# A nanobody against a kinesin light chain, substitution by substitution

The binder covers a mostly helical surface of a kinesin light chain from leotiomyceta, where methionines, leucines and a tryptophan lie among glutamates and a short loop links two helices. The binding effects described here may be plausible, but they and the structures are computed, not measured.

Target sequence: MANLASTYRSQGQWEKAEQLLMQVMETSKIKLGEDHPGTLTIMANLAFTWKSSGQYAAALELLKVSLAKQKQVLGLDHPDVSSHLQTLQQWETEELGTNR

Starting nanobody: QVQLVESGGGLVQAGGTLKLSCAASGSISSLYPMAWYRQAPGKQRELVASITQRGRTNYADSVKGRFTISKDNAENTLYLRMNSLKPEDTAVYYCKAYRLSGGSVSSYWGQGTQVTVSS

Here is the predicted structure of the unmutated complex.
């Protein structure tokens, strides 16, 4: 499923993607709660945007925060938890070896 | 609300050094991450450097080895030390900070400080 923030990110418009995600996150927190899976997904998408824009360490830390909460809310066997764990491992490998 | 005020810009010859400061109106230990951006005339604003709560840093490729970002929580101040300045570094430099609180993220911008590097 594509969304406007993902489109901005794929086009290299990092600031627009960031602003949209922050607005949507605020709305989602108010309507659904800060621990709701939807709110946590938006937080993860912000981490992806920070990664793409060159804020590698900040992205890593934000994804770790989102993933820790996702484990509590969704459980360790949930596909989204597994997907984000794989992503985190990839980013850590990049940071240790050839990350930018 | 958080207010960010940059200072330390000015005119400098190529090869020179400047140290930018960004004073925050509140404790910066609660602001995460913090960053410097710049915007040259006719160009889009670009990330220069960022620093996390734990002190991890990232730099744009164009400034690696020349610029150093740091923060002083006691002085509520973010710094950018710029060495070996080039004419290409001429821009308005902006401080940006984020507040992560209760599953939400807010951001704050300063008004900018001009850096001009003459050849």
């Amino acid at each position: 499923m594509a969304n406007l923030a993902s489109t901005y990110r794929s086009q290299g418009q990092w600031e627009k993607a960031e602003q949209l995600l922050m607005q949507v996150m605020e709305t989602s927190k108010i309507k659904l709660g800060e621990d709701h899976p939807g709110t946590l997904t938006i937080m993860a998408n912000l981490a992806f945007t920070w990664k793409s824009s060159g804020q590698y360490a900040a992205a890593l830390e934000l994804l770790k925060v989102s993933l820790a909460k996702q484990k509590q809310v969704l459980g360790l066997d949930h596909p989204d938890v597994s997907s984000h764990l794989q992503t985190l491992q990839q980013w850590e490998t990049e940071e240790l070896g050839t990350n930018r | 609300q958080v207010q960010l005020v940059e200072s330390g810009g000015g005119l400098v010859q190529a090869g020179g050094t400047l140290k930018l400061s960004c004073a925050a109106s509140g404790s910066i230990s609660s602001l995460y991450p913090m960053a410097w951006y710049r915007q040259a005339p006719g160009k889009q604003r670009e990330l220069v450097a960022s620093i996390t709560q734990r002190g991890r840093t990232n730099y744009a490729d164009s400034v690696k080895g020349r610029f150093t970002i740091s923060k002083d929580n006691a002085e509520n101040t973010l710094y950018l030390r710029m060495n070996s300045l080039k004419p290409e570094d001429t821009a308005v430099y902006y401080c940006k900070a984020y507040r992560l609180s209760g599953g939400s993220v807010s951001s704050y911008w300063g008004q900018g400080t001009q850096v001009t590097v003459s050849s």

Numbering runs sequentially along each chain, not by an antibody scheme. All substitutions are in the binder.

## The aromatic contacts and CDR2

The first candidate changes Y to F at position 32 (CDR1) and Y to L at position 98 (CDR3). Carrying these, the binder is predicted to interact more weakly than the starting design. Y32 originally hydrogen-bonds to the target's E61, while Y98 hydrogen-bonds to the target's E18 and lies against M22 and W50. Both hydroxyls and one ring are removed, but the complex cannot be placed reliably, so the cause is uncertain.

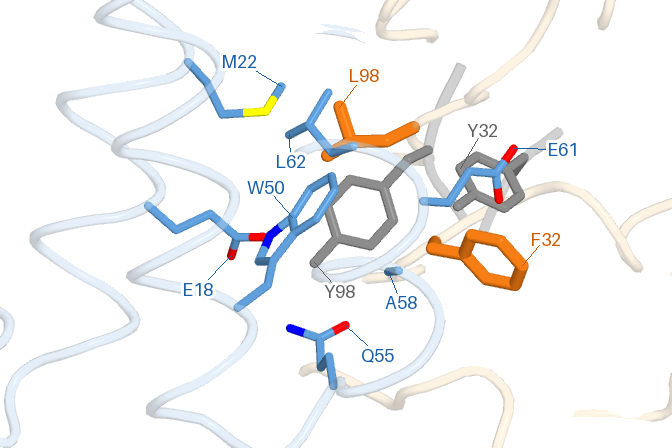
Y to F at 32 and Y to L at 98 near the target's E18, W50 and E61, with old side chains gray, new ones orange and target residues blue. The close-ups each come from a single predicted structure, whose polar contacts are dashed; the discussion ignores those that don't recur across predictions.

Next comes a binder with Y to F at position 32 and N to D at position 58 (CDR2), a far stronger predicted hit than the starting design. F32 gives up the hydrogen bond but rests against the target's E61 and L62. D58, like asparagine, hydrogen-bonds to the backbone of the target's Y56 and A57, and binder S104 gains a bond to E26. A greasier ring could suit the leucine, and a carboxylate accepts backbone hydrogen bonds well, but their contributions cannot be separated. Both carry forward in the best design so far.

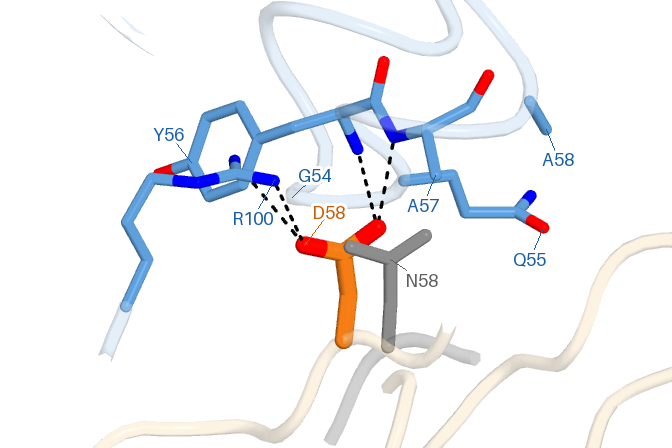
N to D at 58 beside the target's Q55, Y56 and A57.

If R to G at position 54 (CDR2) is made, binding is likely to be comparable to the best design so far. The arginine sits near the target's like-charged K64, and glycine makes no lasting contact. Any relief from repulsion seems small or offset, and R54 stays.

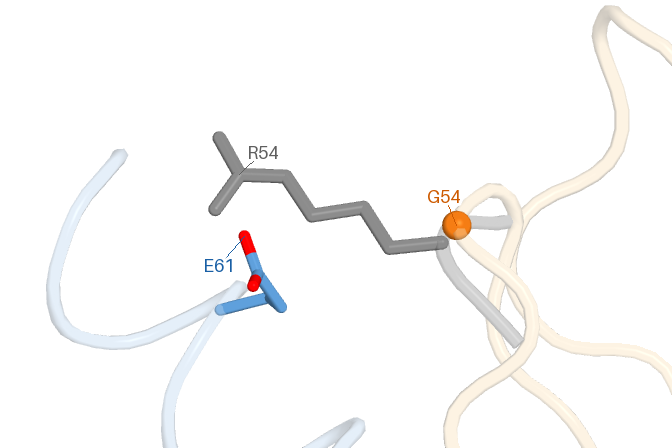
R to G at 54 near the target's E61.

If R to L at position 54 and D to S at position 58 are introduced, binding is expected to weaken greatly. L54 leaves the repulsion with K64 behind but only grazes the target's E61. S58 keeps the backbone bond to the target's Y56 and loses the one to A57. Since glycine at 54 is tolerated, I suspect the shorter, uncharged serine, though it isn't tested alone.

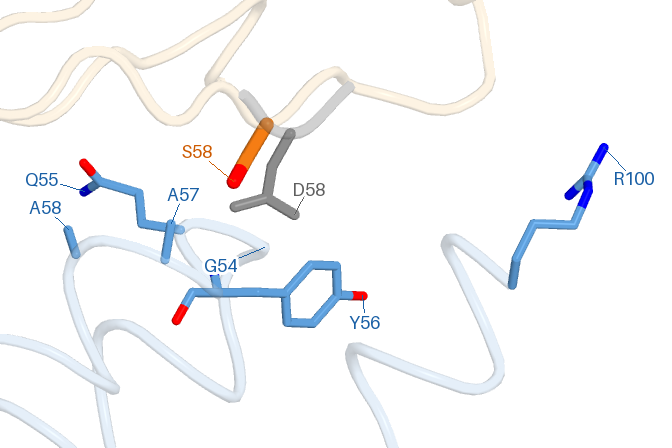
D to S at 58 beside the target's Y56 and A57.

## CDR3 along the methionine-rich face

The variant with G to D at position 103 gives a large predicted affinity loss. Glycine lightly brushes the target's M25, K29, E34, T39 and M43. Aspartate puts a negative charge beside the target's E34 and D35, and the bonds from binder G102 to K29 and S104 to E26 disappear. Repulsion probably displaces the loop.

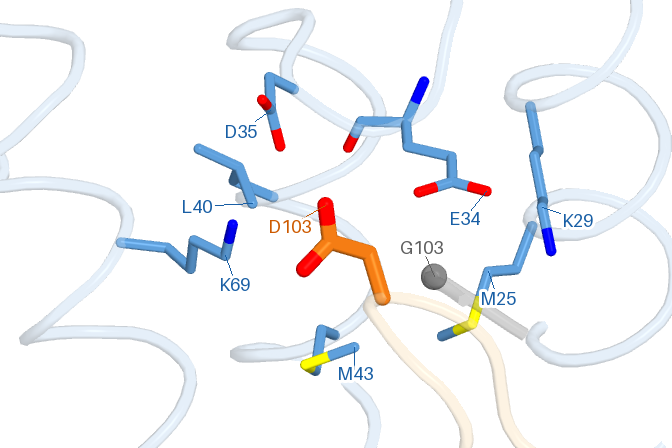
G to D at 103 near the target's K29, E34 and D35.

I'd call S to F at position 107 a heavy loser for predicted binding. The serine sits against the target's M22, and with phenylalanine no dependable binding arrangement emerges. A ring may be too bulky here, although there are no new contacts to confirm that.

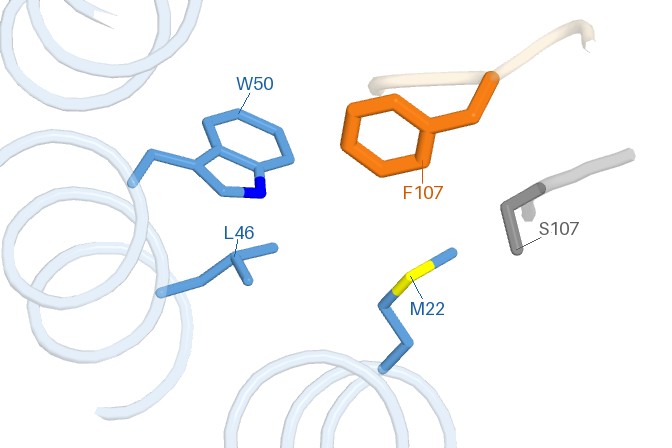
S to F at 107 near the target's M22, L46 and W50.

Carrying Y to L at position 98, S to R at position 101 and S to M at position 104, the binder forms a far weaker predicted interaction than the best design so far. Previously, Y98 bonds to the target's E18 and leans on W50, S101 skims K29, and S104 bonds to E26. The new side chains at 98 and 104 cannot make those bonds, and arginine could repel K29. The modelled complex is too uncertain to tell which matters.

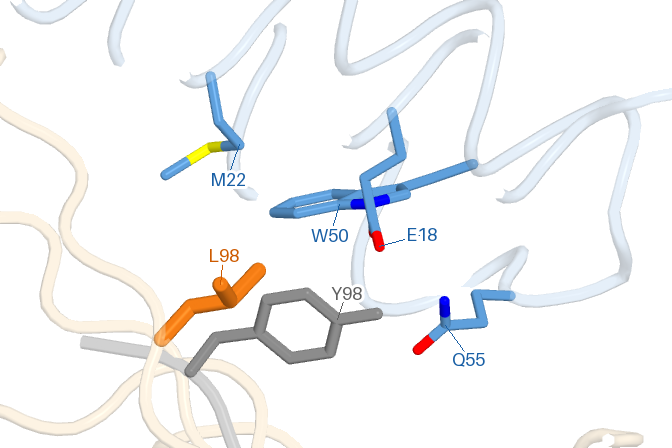
Y to L at 98 near the target's E18 and W50.

## Around the target's W50 and A58

A binder with T to I at position 52 (CDR2) and D to E at position 58 is a much weaker predicted hit. T52 fits against the target's A57 and A58 and hydrogen-bonds to E61, whereas isoleucine only rests on E61. Glutamate keeps the charge at 58 but loses the backbone bonds. Binder P33 and L47 also shed contacts, suggesting that the larger side chains push this edge out of register.

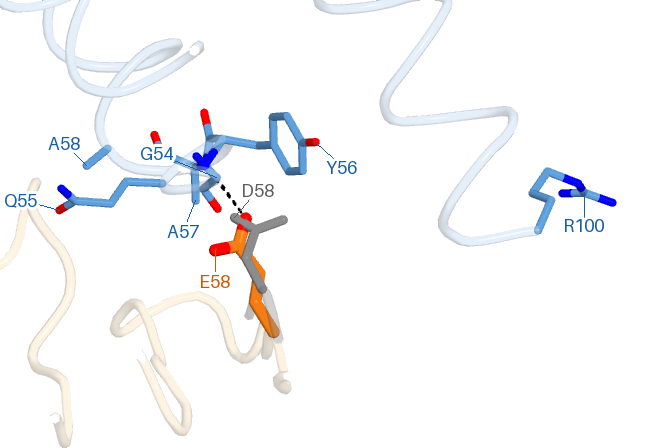
D to E at 58 beside the target's Y56 and A57.

If P to A at position 33 (CDR1) is made, binding is likely to be better. Proline presses against the target's W50 and A58, while alanine hardly reaches A58. Elsewhere, binder Y98 gains contact with M22 and a hydrogen bond to Q55, and V105 trades M22 for W50. The smaller residue may let CDR3 settle more closely. A33 joins the best design so far.

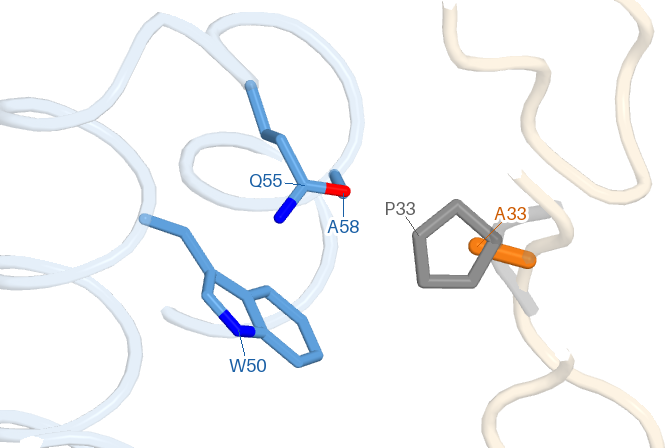
P to A at 33 near the target's W50, Q55 and A58.

## The rim of the interface

If R to Q at position 56 (CDR2), G to S at position 102 and S to A at position 107 are introduced, binding is predicted to improve. Q56 gives up a salt bridge to the target's E95 and just brushes A57. S102 keeps the backbone bond to K29 and adds contact with E34. A107 still touches M22, where a methyl group may suit better than a hydroxyl. None can be credited individually, and all three enter the best design so far.

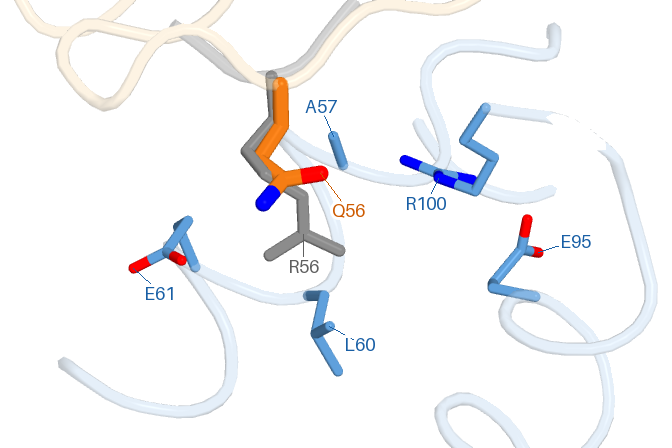
R to Q at 56 near the target's A57 and E95.

The variant with A to D at position 107 gives a predicted affinity loss. Aspartate still contacts the target's M22 but brings its charge close to E18. Together with the phenylalanine result, this suggests that the position prefers something small and uncharged.

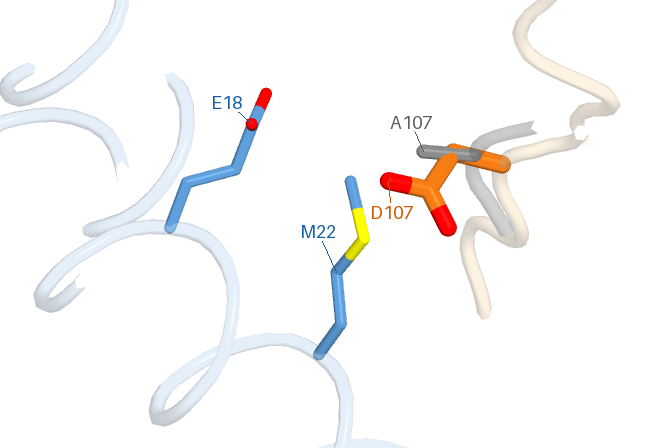
A to D at 107 near the target's E18 and M22.

## The target's loop and its flanking helices

I'd call the combination of F to Y at position 32, R to I at position 54 and D to T at position 58 a major loser for predicted binding. Y32 keeps the ring contacts and adds bonds to the backbone of the target's A58 and L62. In the best design so far, however, R54 now forms a salt bridge with the target's E61, and D58 forms one with its R100. Both vanish, and T58 retains only the backbone bond to A57. These losses plausibly outweigh the added bonds.

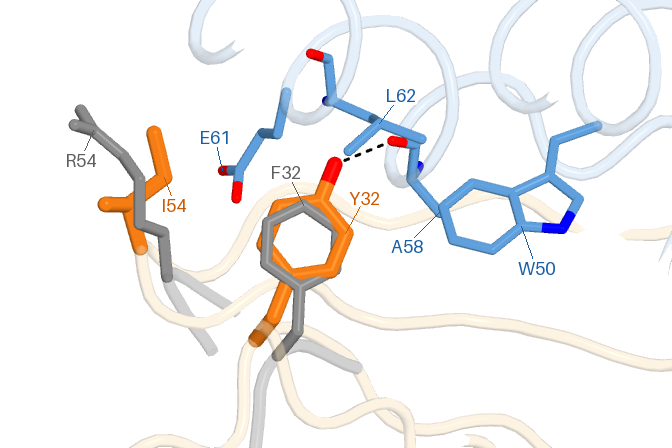
F to Y at 32 and R to I at 54 near the target's W50, A58, E61 and L62.

Carrying D to R at position 58 and V to T at position 105 (CDR3), the binder is predicted to interact far more weakly. Arginine reverses the charge that paired with the target's R100. Threonine puts a hydroxyl where valine nestles among the target's M22, M25, L46 and W50. Either could hurt, and no trustworthy complex is available to distinguish them.

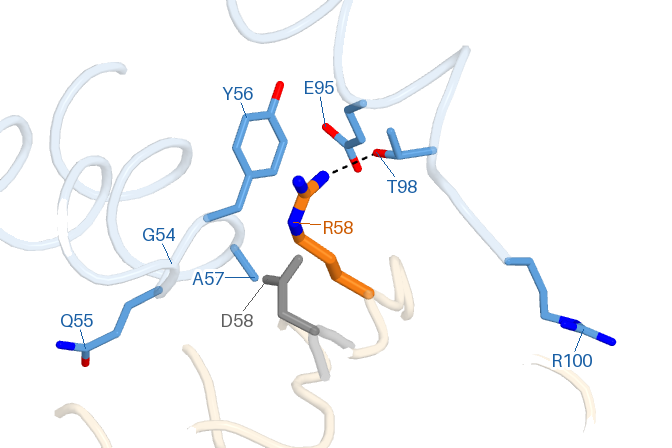
D to R at 58 near the target's Y56, A57 and R100.

A binder with D to Y at position 58 alone is a far weaker predicted hit. Tyrosine still touches the target's Y56 but loses the backbone bonds and the salt bridge. New bonds from binder T57 and K64 to the target's N99 and T98 do not compensate. This is the cleanest evidence that a compact carboxylate suits this spot.

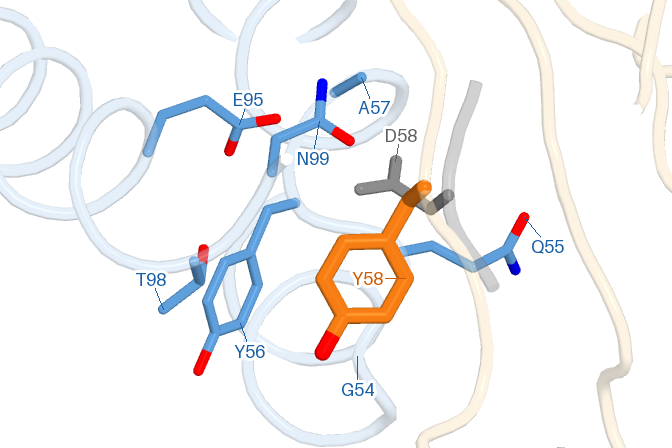
D to Y at 58 near the target's Y56, A57, T98 and N99.

## The side chains facing W50

If Y to M at position 98 is made, binding is likely to be poorer. Tyrosine hydrogen-bonds to the target's E18 and Q55 and lies against M22 and W50. Methionine keeps only W50, so hydrophobic bulk alone apparently cannot replace a ring with a polar tip.

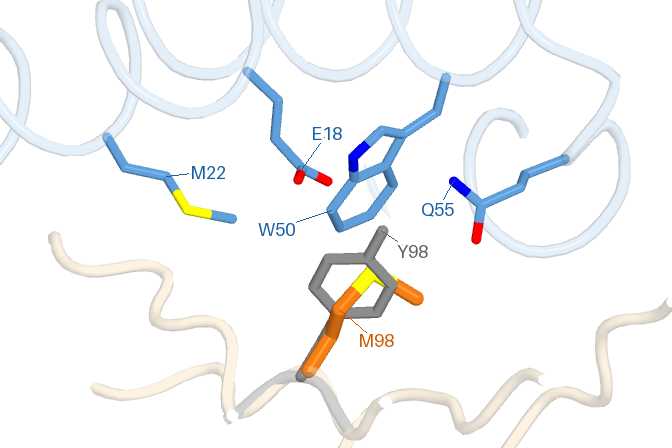
Y to M at 98 near the target's E18, M22, W50 and Q55.

If F to L at position 32 is introduced, binding is expected to stay about the same. Phenylalanine touches the target's W50, A58, E61 and L62, while leucine keeps W50 and L62. Covering those hydrophobic residues seems sufficient, even without a ring. F32 stays.

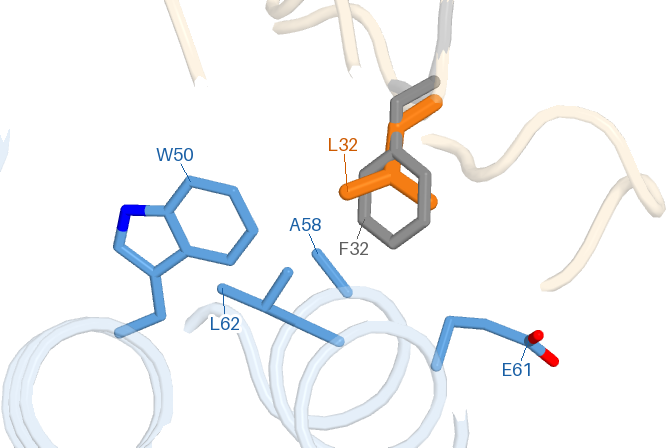
F to L at 32 near the target's W50 and L62.

The variant with D to Q at position 58 and Y to V at position 98 gives a large predicted affinity loss. Q58 lies against the target's Y56 and A57 without the backbone bonds or the salt bridge. V98 reaches only W50. Polar anchors disappear at both positions, and both losses probably contribute.

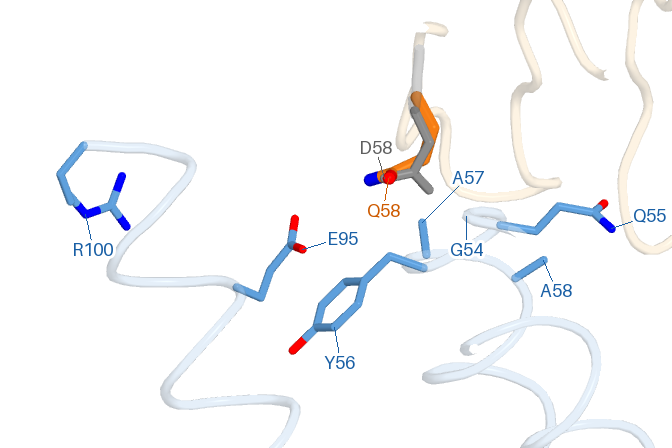
D to Q at 58 near the target's Y56, A57 and R100.

I'd call D to S at position 58, Y to F at position 98 and A to S at position 107 a big loser for predicted binding. S58 loses aspartate's polar bonds and only skims the target's G54, Y56 and A57. F98 keeps contact with M22 and W50 but cannot hydrogen-bond to E18 or Q55, and S107 still touches M22. The missing polar bonds are the likely cause, though the hydroxyl at 98 is never removed on its own.

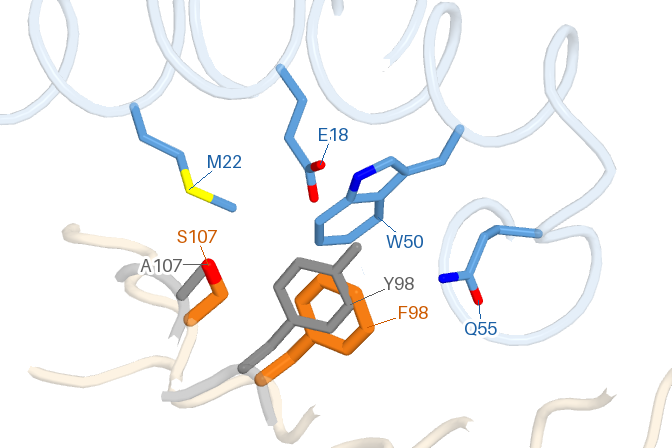
Y to F at 98 and A to S at 107 near the target's E18, M22, W50 and Q55.

## What the target wants

The overall best design carries F32, A33, Q56, D58, S102 and A107. It is predicted to bind far better than the starting nanobody, with a confidently modelled interface.

Final sequence: QVQLVESGGGLVQAGGTLKLSCAASGSISSLFAMAWYRQAPGKQRELVASITQRGQTDYADSVKGRFTISKDNAENTLYLRMNSLKPEDTAVYYCKAYRLSSGSVSAYWGQGTQVTVSS

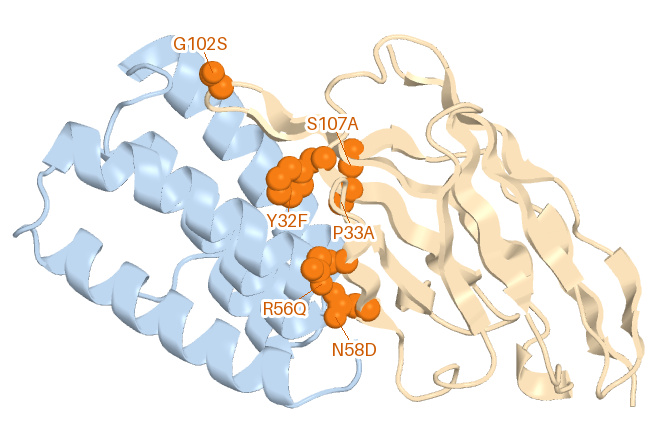
The final complex, with the target pale blue, the binder pale orange and side chains that differ from the start as orange spheres.

The predictions favor aspartate at binder position 58, where it meets the target's Y56 and A57 backbone and R100, and tyrosine at 98, where it reaches E18 and Q55 while covering M22 and W50. Every candidate replacing either fares worse, though most carry other substitutions too.

Around these anchors, they favor a hydrophobic side chain at binder position 32, either F or L, and alanine over proline at 33. In the final model, binder V105 fills the target's methionine-rich patch, T52 fits against its paired alanines, S104 bonds to E26, and R45, R54 and K96 pair with E15, E61 and E18, respectively. The individual importance of those contacts is less certain.

The predictions also favor keeping glycine at binder position 103 and a small, neutral residue at 107. They argue against bulk at 58 or 107, and against acidic side chains facing the target's E18, E34 or D35.